How can one small helical protein satisfy a surface that is greasy in one spot, charged in the next, and lined with exposed backbone along its loops? That is the problem posed by this target, a putative PIN-family toxin component of a bacterial toxin-antitoxin system. Everything below is computed, not measured: a structure prediction model's judgment of the interface, rather than a laboratory test, decides whether a swap counts as favored.

Target sequence: MRVLLDTNVLVAAFIARGNSNEVFDHCLTSHRLITSIWILDELEEKLLKKFHFSKADVKAVVSLVSNNAEMSEPSGLDGKVCRDADDDNILAAALAGKADCIVTGDKDLLVLKDYRGIKILSPTDFWEFEGRER

Starting binder, 84 residues: QIETLKLIIAELEKQIDFYSPRFQKVDGILKAVKKGNGKDDDSEDYNEEEQKVMEIVVDVNQKLNHARVLYMQYRVALKRAQLQ

The predicted pose of the binder on its target:
């Protein structure tokens, strides 16, 4: 599958050894990870400003993700979909990258369940969805 | 090579397990000192006592986050080595 992880799932993957970390690891071997420059810029900002990673460590994180993901080049949506414009950027990246699913904890995205054939899944629901494809 | 990567990852897991609870402890101490001095968690004004505790919090957090980054880098390297 082609899988897009939202910014907060990526942050969680590097902060804790948990479900987001396991999803990230699994996507590297069994799926194709999709991301965008906007997601990587937001990841960098959150790690620097919210989690106080060193500049060198943030650069290492961004490089690790970008070197192991396919870059999507979104052109934007044909109109506002979500309450938060940042969530529309996630949808645009997933659409342009032909993602099969988005993995997110964001309730505003999760309420959509499906956007133009792209499944919107929590990290927990991702395992149930992926397990049915075994 | 794969066994060496596994040993490095195991050591990094131990470092993360060592620093994570220590970060939570020292961060809690900083918050308690700030409250004792009439400050909240969002205050950026630090007296000399608060500054000393803050420096410890920053140091432990940087060590923890660096170990997290190395852990993930070695996890990726292991996955790639296993695919060859």

Look at the target's side first. F14, L28, F53, V61 and L64 offer nonpolar surface. R17 is positive, while D25 and D57 are negative. The loops around I15 and from F51 to S54 expose backbone that can hydrogen bond. The binder answers with two helices: of the positions discussed here, those up to 36 lie on helix 1 and those from 54 onward on helix 2. Every swap is made in the binder, on the current lead.

## Round 1: Y71I + R75Y

What happens when two helix 2 residues give up their polar groups? In the starting design Y71 packs against the target's R17, and R75 forms a salt bridge with the target's D25.

Result: the pair is disfavored by the calculation, and the start remains the current lead. I71 makes no steady contact, Y75 only grazes D25, and the binder's E13 loses its packing and salt bridge with R17. A likely reason is charge: neutral tyrosine cannot pair with D25 as arginine does.

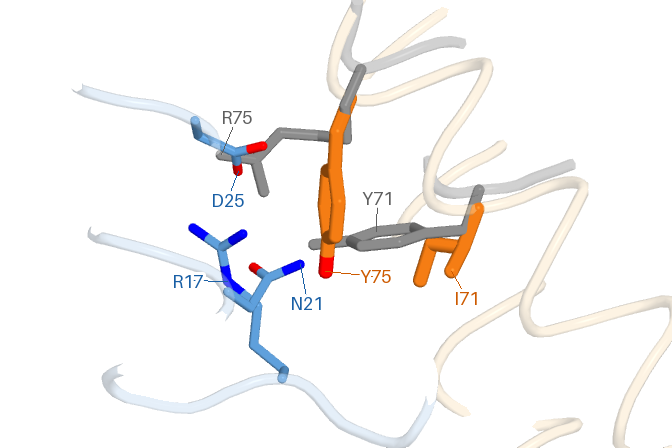
Close-up of Y71I + R75Y near target residues R17, N21 and D25, with the old side chains gray, the new ones orange and the target blue. Dashes in these pictures mark polar contacts in a single prediction; only those that persist from model to model count as bonds in the text.

## Round 2: R68E + V69K

Can charge replace what R68 and V69 do? R68 hydrogen bonds to the backbone of the target's I15 and packs there; V69 packs on F53, D57 and V61.

Result: disfavored, so the lead stands. E68 hydrogen bonds to H52 and K69 forms a salt bridge with D57, yet the pose shifts, and N61 and N65 both lose their hydrogen bonds to the backbone of F51. Perhaps a charged lysine suits the nonpolar surface of F53 and V61 less well than valine.

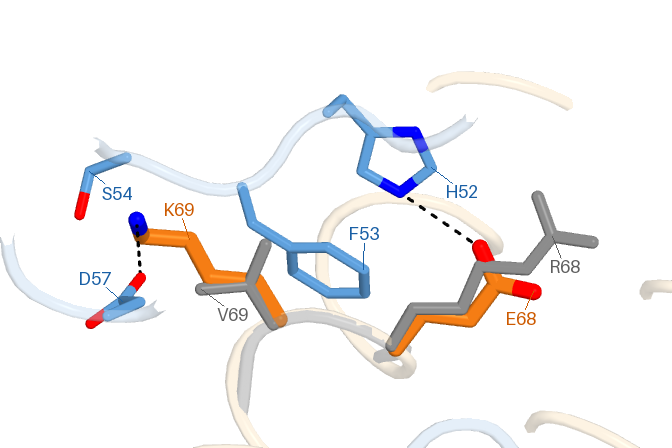
Close-up of R68E + V69K near target residues H52, F53, S54 and D57, with the old binder laid onto the new pose.

## Round 3: M54F + N61E

What might a larger acid do beside the F51 to S54 loop? M54 has no steady contact, and N61 hydrogen bonds to the backbone of the target's F51.

Result: the calculation favors this pair, which becomes the current lead. E61 packs on F51 and H52 and hydrogen bonds to H52, while F54 just brushes H52. E13 stops packing on R17 but keeps its salt bridge. Glutamate's greater length may help it reach the histidine, though the two swaps are not separated.

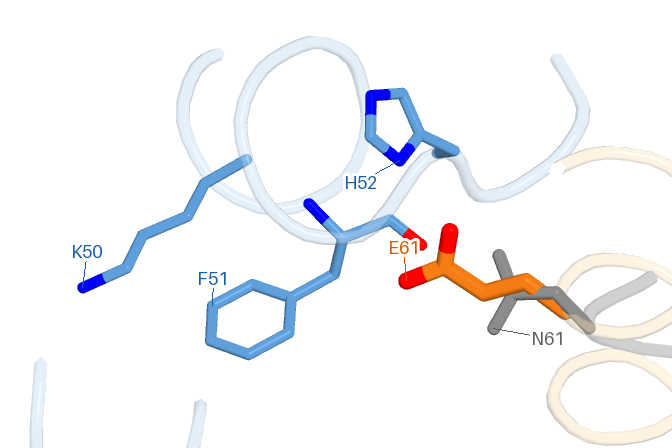
Close-up of N61E near target residues K50, F51 and H52.

## Round 4: I16V + R68K + M72F

Does reshaping three contact positions at once tighten the fit? I16 lightly touches the target's R17, R68 holds the backbone of I15 and packs on it, and M72 packs on F14 and F24.

Result: strongly disfavored; the lead is unchanged. V16 packs on R17, K68 packs on F14 and I15 without the hydrogen bond, and F72 spreads over F14, F24, D25 and L64. Y71 loses R17. Most of the packing survives or grows, so the contacts do not explain so large a drop.

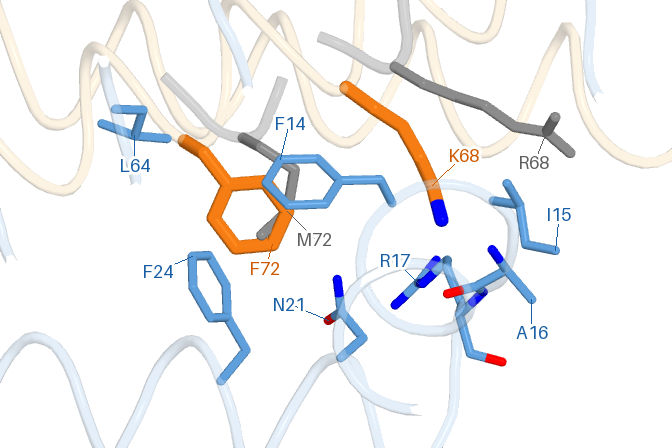
Close-up of R68K + M72F near target residues F14, I15, A16, R17, N21, F24 and L64.

## Round 5: D17M + E61T + H66N

How much do three polar anchors matter? D17 forms a salt bridge with the target's R17, E61 packs on F51 and H52 and hydrogen bonds to H52, and H66 packs on and hydrogen bonds to D57.

Result: the calculation strongly disfavors the trio, and the lead is kept. M17 has no steady contact and T61 only packs on H52. N66 keeps its place at D57, adding a hydrogen bond from its own backbone. The missing negative charge opposite R17 is a plausible part of the loss.

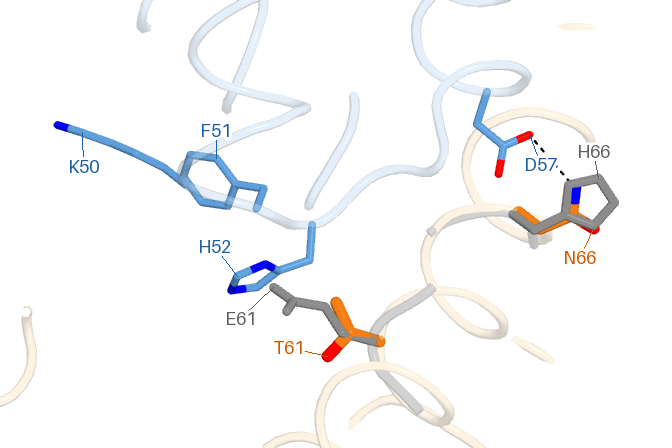
Close-up of E61T + H66N near target residues K50, F51, H52 and D57.

## Round 6: E61Y + Q82E

Could an aromatic ring do E61's job? E61 packs on the target's F51 and H52 and hydrogen bonds to H52, whereas Q82 touches nothing steadily.

Result: disfavored, with no change of lead. Y61 still packs on F51 and H52 but lacks the hydrogen bond, and E82 is as idle as Q82 was. The lost polar contact is the likeliest cause.

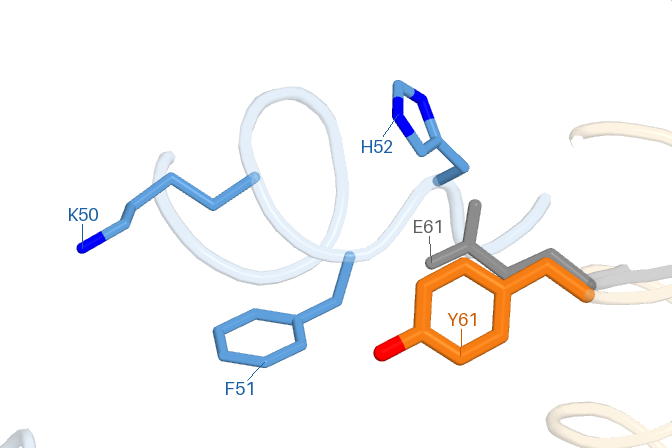
Close-up of E61Y near target residues K50, F51 and H52.

## Round 7: I16M + L83R

Do the edges of the interface care which long side chain they meet? I16 grazes the target's R17, and L83 packs on T29.

Result: neither favored nor disfavored; the pair is a tie, and the lead stays. M16 packs on R17 and R83 packs on T29. With the same target residues touched, a small effect is unsurprising.

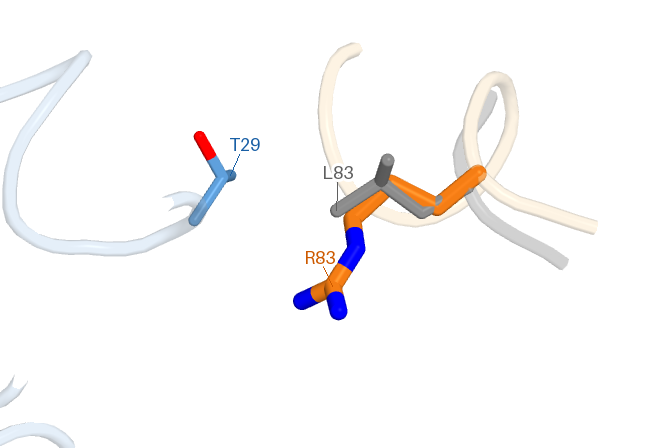
Close-up of L83R near target residue T29.

## Round 8: E61Q + R80K

Must position 61 carry a charge? E61 packs on the target's F51 and H52 and hydrogen bonds to H52; R80 hydrogen bonds to N68.

Result: the calculation sees practically no difference, so the lead is not replaced. Q61 packs on H52 and hydrogen bonds to the backbone of F51, while K80 keeps N68. Glutamine is polar and about as large as glutamate, which may be enough here.

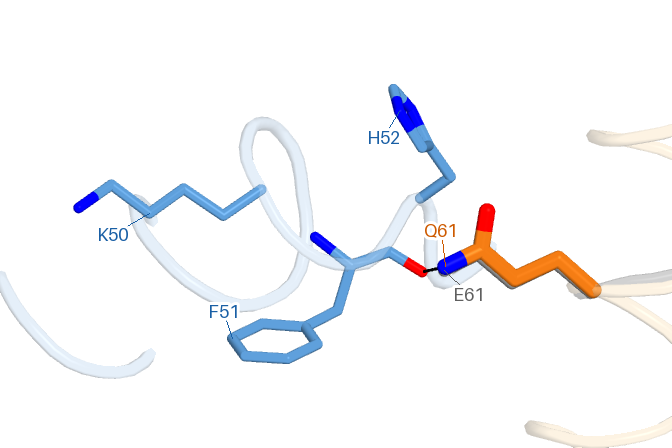
Close-up of E61Q near target residues K50, F51 and H52.

## Round 9: G36A + R68L + R80F

What if two arginines turn nonpolar? R68 packs on the target's I15 and hydrogen bonds to its backbone, R80 hydrogen bonds to N68, and G36 has no steady contact.

Result: favored by the calculation, and the trio becomes the current lead. L68 packs on F14, I15 and A16, F80 packs on L28 and T29, and A36 still touches nothing. Nonpolar side chains probably suit this greasy surface, but the credit is shared.

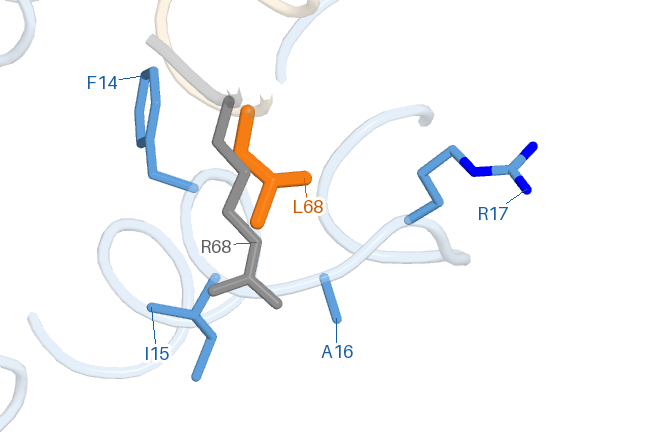
Close-up of R68L near target residues F14, I15, A16 and R17.

## Round 10: E61Y + L68R

Does arginine at 68 look different now? L68 packs on the target's F14, I15 and A16, and E61 packs on F51 and H52 with a hydrogen bond to H52.

Result: this pair is disfavored and the lead holds. R68 regains its hydrogen bond to the backbone of I15 but packs only on that residue. Y61 packs without hydrogen bonding, and E13 loses its salt bridge with R17. Less nonpolar contact at 68 may contribute, yet E61Y was also disfavored in round 6, so L68R cannot be blamed alone.

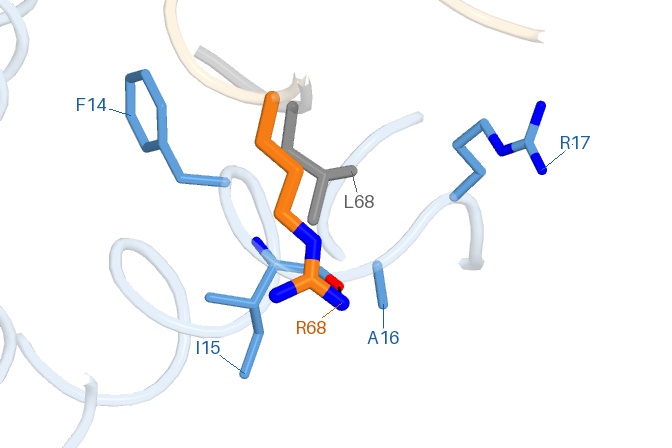
Close-up of L68R near target residues F14, I15, A16 and R17.

## Round 11: N65D + K79L

Can an acid stand in for an amide, and a greasy residue for lysine? N65 packs on the target's F53 and hydrogen bonds to the backbone of F51; K79 packs on D25 and T29.

Result: strongly disfavored, leaving the lead in place. The pose shifts. D65 turns to H52, L79 packs on F14, F24 and L64, and Y71 on F14, I15 and A16. E61 loses H52, and Q62 loses its hydrogen bond to that residue's backbone. Removing a positive charge beside D25 may be part of the cost.

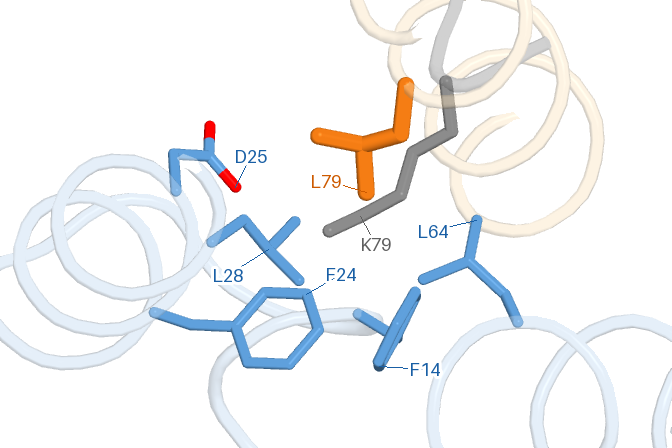
Close-up of K79L near target residues F14, F24, D25, L28 and L64, with the old binder laid onto the new pose.

## Round 12: E61D + M72L

How sensitive is the interface to small changes of shape? E61 packs on the target's F51 and H52 and hydrogen bonds to H52; M72 packs on F14, N21 and F24.

Result: the calculation strongly disfavors the pair; the lead remains. The model no longer settles on a trustworthy pose, so no new contacts can be read. Aspartate is shorter than glutamate and may fall short of H52, but that is only a guess.

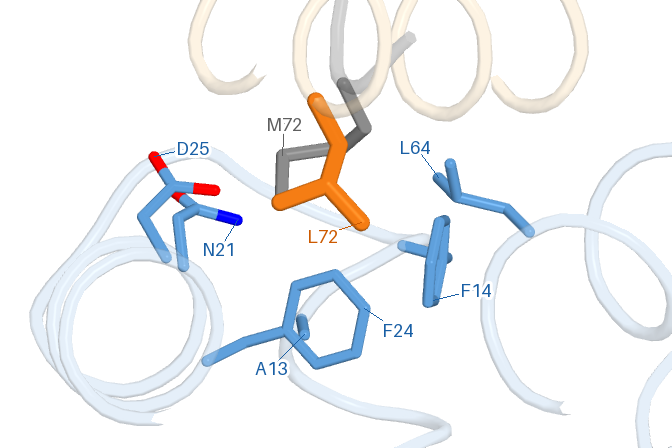
Close-up of M72L near target residues A13, F14, N21, F24, D25 and L64, with the variant laid onto the earlier design's pose.

## Round 13: H66Y + R75K

Will a ring with a hydroxyl replace histidine, and lysine replace arginine? H66 packs on and hydrogen bonds to the target's D57, while R75 packs on and forms a salt bridge with D25.

Result: strongly disfavored, and the lead carries on. The binder adopts a different pose. Y66 has no steady contact; K75 hydrogen bonds to N21 and to the backbone of A13 and A16, and packs on F14. Tyrosine's larger size may not suit the space beside D57.

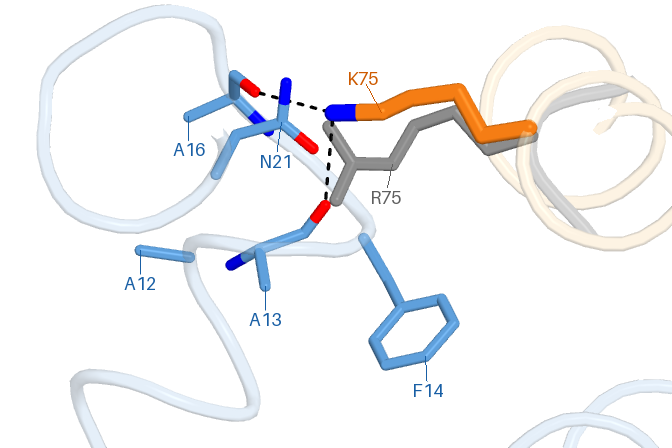
Close-up of R75K near target residues A12, A13, F14, A16 and N21, with the old binder laid onto the new pose.

## Round 14: E13N + I16Q + N65F

Can hydrogen bonds replace a salt bridge at R17? E13 packs on and forms a salt bridge with that target residue, and I16 packs on it too. N65 packs on F53 and holds the backbone of F51.

Result: disfavored; the lead does not move. N13 hydrogen bonds to R17 through both backbone and side chain, and Q16 hydrogen bonds to R17 and packs on it. F65 packs on F53, D57, V58 and V61, and K79 gains a salt bridge with D25. Neutral asparagine cannot match glutamate's charge, one plausible cost among three swaps.

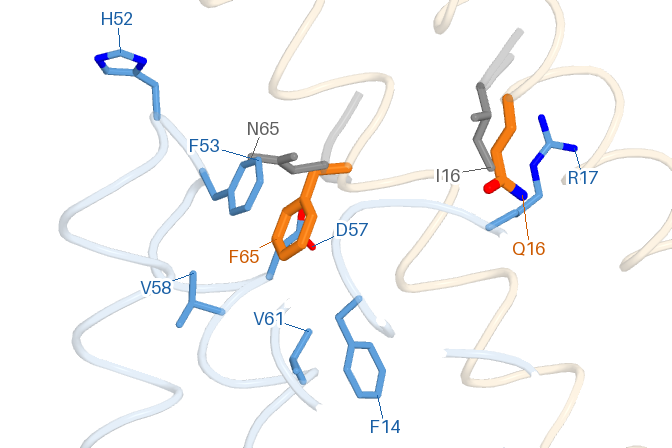
Close-up of I16Q + N65F near target residues F14, R17, H52, F53, D57, V58 and V61.

## Round 15: E61D + H66Y + Y71H

What if three polar contacts are altered together? E61 packs on the target's F51 and H52 and hydrogen bonds to H52, H66 packs on and hydrogen bonds to D57, and Y71 packs on R17.

Result: strongly disfavored, so the lead is retained. The predicted pose is too uncertain to assign contacts. E61D and H66Y each appeared in an earlier, strongly disfavored pair, but nothing here separates them from Y71H.

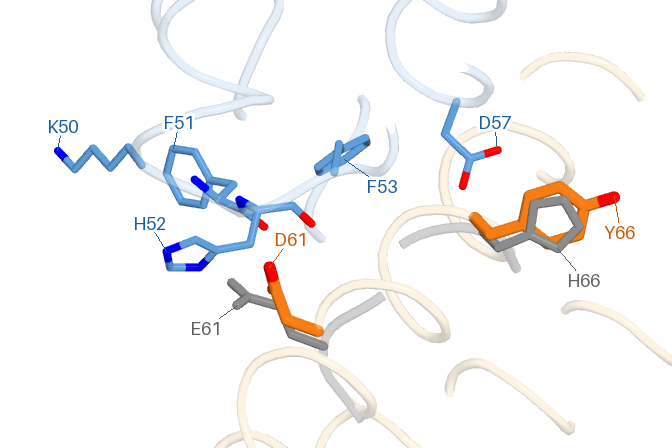
Close-up of E61D + H66Y near target residues K50, F51, H52, F53 and D57, with the variant laid onto the earlier design's pose.

## Round 16: N65D + K79H

Does histidine at 79 partner an acid at 65 better than leucine did? N65 packs on the target's F53 and hydrogen bonds to the backbone of F51, and K79 packs on D25 and T29.

Result: the calculation again disfavors the combination strongly, and the lead survives. No reliable pose emerges. Aspartate's negative charge may suit this spot less than a neutral amide, although position 79 changes both times as well.

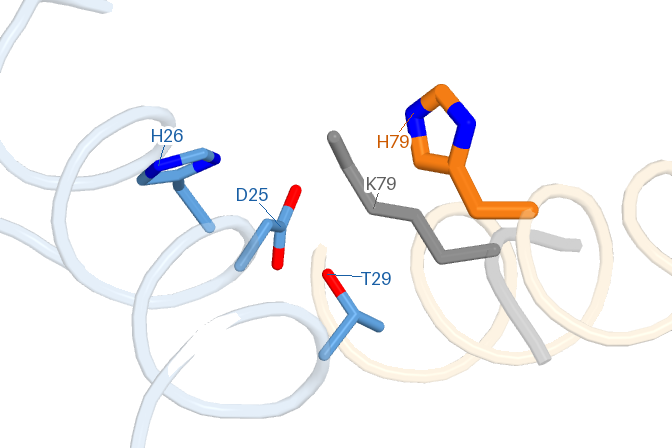
Close-up of K79H near target residues D25, H26 and T29, with the variant laid onto the earlier design's pose.

## Round 17: E13M + I16K + N65P

What if the charge pattern facing R17 is reversed? E13 forms a salt bridge with the target's R17 and packs on it, as I16 does; N65 packs on F53 and hydrogen bonds to the backbone of F51.

Result: strongly disfavored, with the lead untouched. The model commits to no pose, so contacts are unreadable. Losing a negative charge and adding a positive one near R17 would be expected to repel, though P65 may matter too.

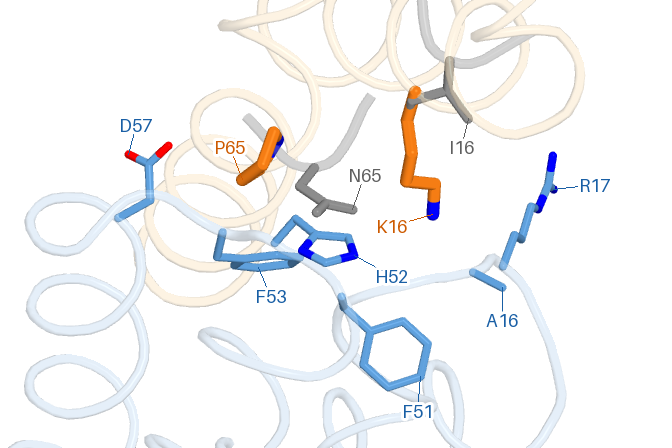
Close-up of I16K + N65P near target residues A16, R17, F51, H52, F53 and D57.

## Round 18: S20R + M72N

Can polar residues add something at the F14 end? S20 has no steady contact, and M72 packs on the target's F14, N21 and F24.

Result: favored, and the pair becomes the current lead. R20 packs on A16 and hydrogen bonds to the backbone of I15. N72 packs on F14 and hydrogen bonds to N21, and K79 gains a salt bridge with D25. A polar amide is a sensible match for N21, but the swaps are not tested apart.

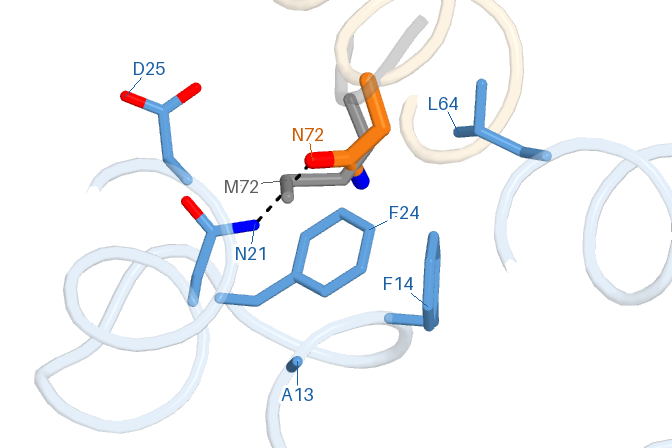
Close-up of M72N near target residues A13, F14, N21, F24, D25 and L64.

## Round 19: N65V + F80W

Is packing alone enough at 65, and is a bigger ring better at 80? N65 packs on the target's F53 and hydrogen bonds to the backbone of F51; F80 lightly touches L28, T29 and N68.

Result: disfavored by the calculation, and the lead stays as it is. V65 still packs on F53, while W80 packs on T29 and hydrogen bonds to N68. Valine's nonpolar side chain cannot hydrogen bond to F51, the likelier weakness.

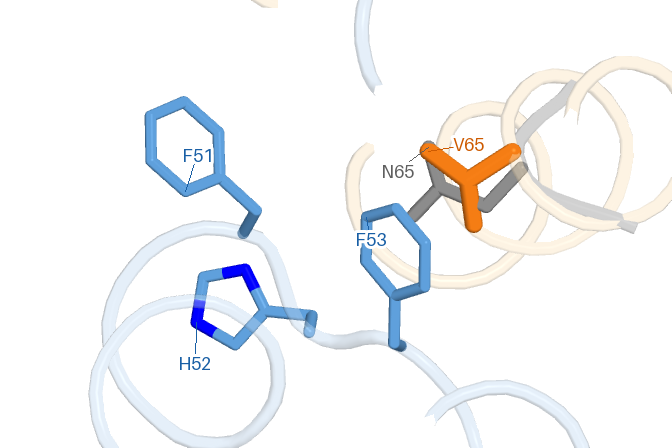
Close-up of N65V near target residues F51, H52 and F53.

## The best design and what the target wants

The overall best is the lead set in round 18. It carries M54F, N61E, G36A, R68L, R80F, S20R and M72N, and the calculation strongly favors it over the start.

Final binder: QIETLKLIIAELEKQIDFYRPRFQKVDGILKAVKKANGKDDDSEDYNEEEQKVFEIVVDVEQKLNHALVLYNQYRVALKFAQLQ

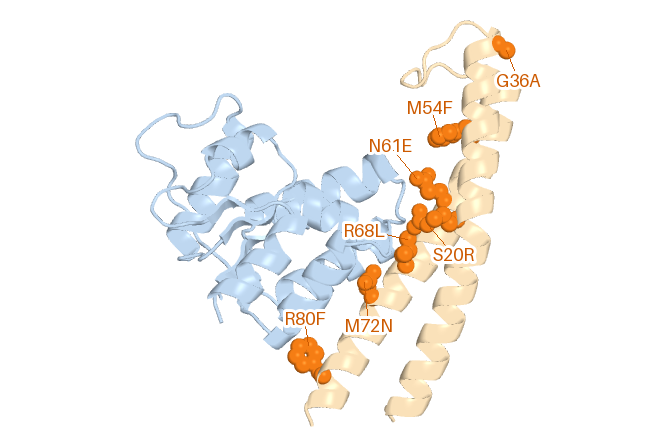
The whole final complex, with the target pale blue, the binder pale orange and the side chains that differ from the start shown as orange spheres.

So what do the predictions favor? Opposite R17, keep acids at 13 and 17; every set that neutralized either was disfavored. Position 16 tolerates methionine, but the sets with valine, glutamine or lysine there did poorly.

Along the F51 to S54 loop, position 61 wants a long polar side chain, glutamate or glutamine. Tyrosine was disfavored in both its pairs, and the sets with aspartate or threonine fared worse still. Keep asparagine at 65, which both packs on F53 and holds the backbone of F51: aspartate, phenylalanine, proline and valine all came in disfavored sets.

Histidine at 66 is the safe choice beside D57, and valine at 69 suits F53. Near D25, keep arginine at 75 and lysine at 79. Tyrosine at 71 also looks worth keeping, though it was never tested alone.

At the F14 and I15 end, leucine at 68, arginine at 20 and asparagine at 72 belong to the favored sets, while those with phenylalanine or leucine at 72 were strongly disfavored. Position 80 is less clear: phenylalanine arrived in a favored set, lysine made no difference in place of arginine, and tryptophan came in a disfavored pair.

Avoid, above all, trading a charge or hydrogen bond that already has a partner for extra bulk. Nearly every swap was tested in company, so these are leanings of a model, and whether the final design binds is still unknown.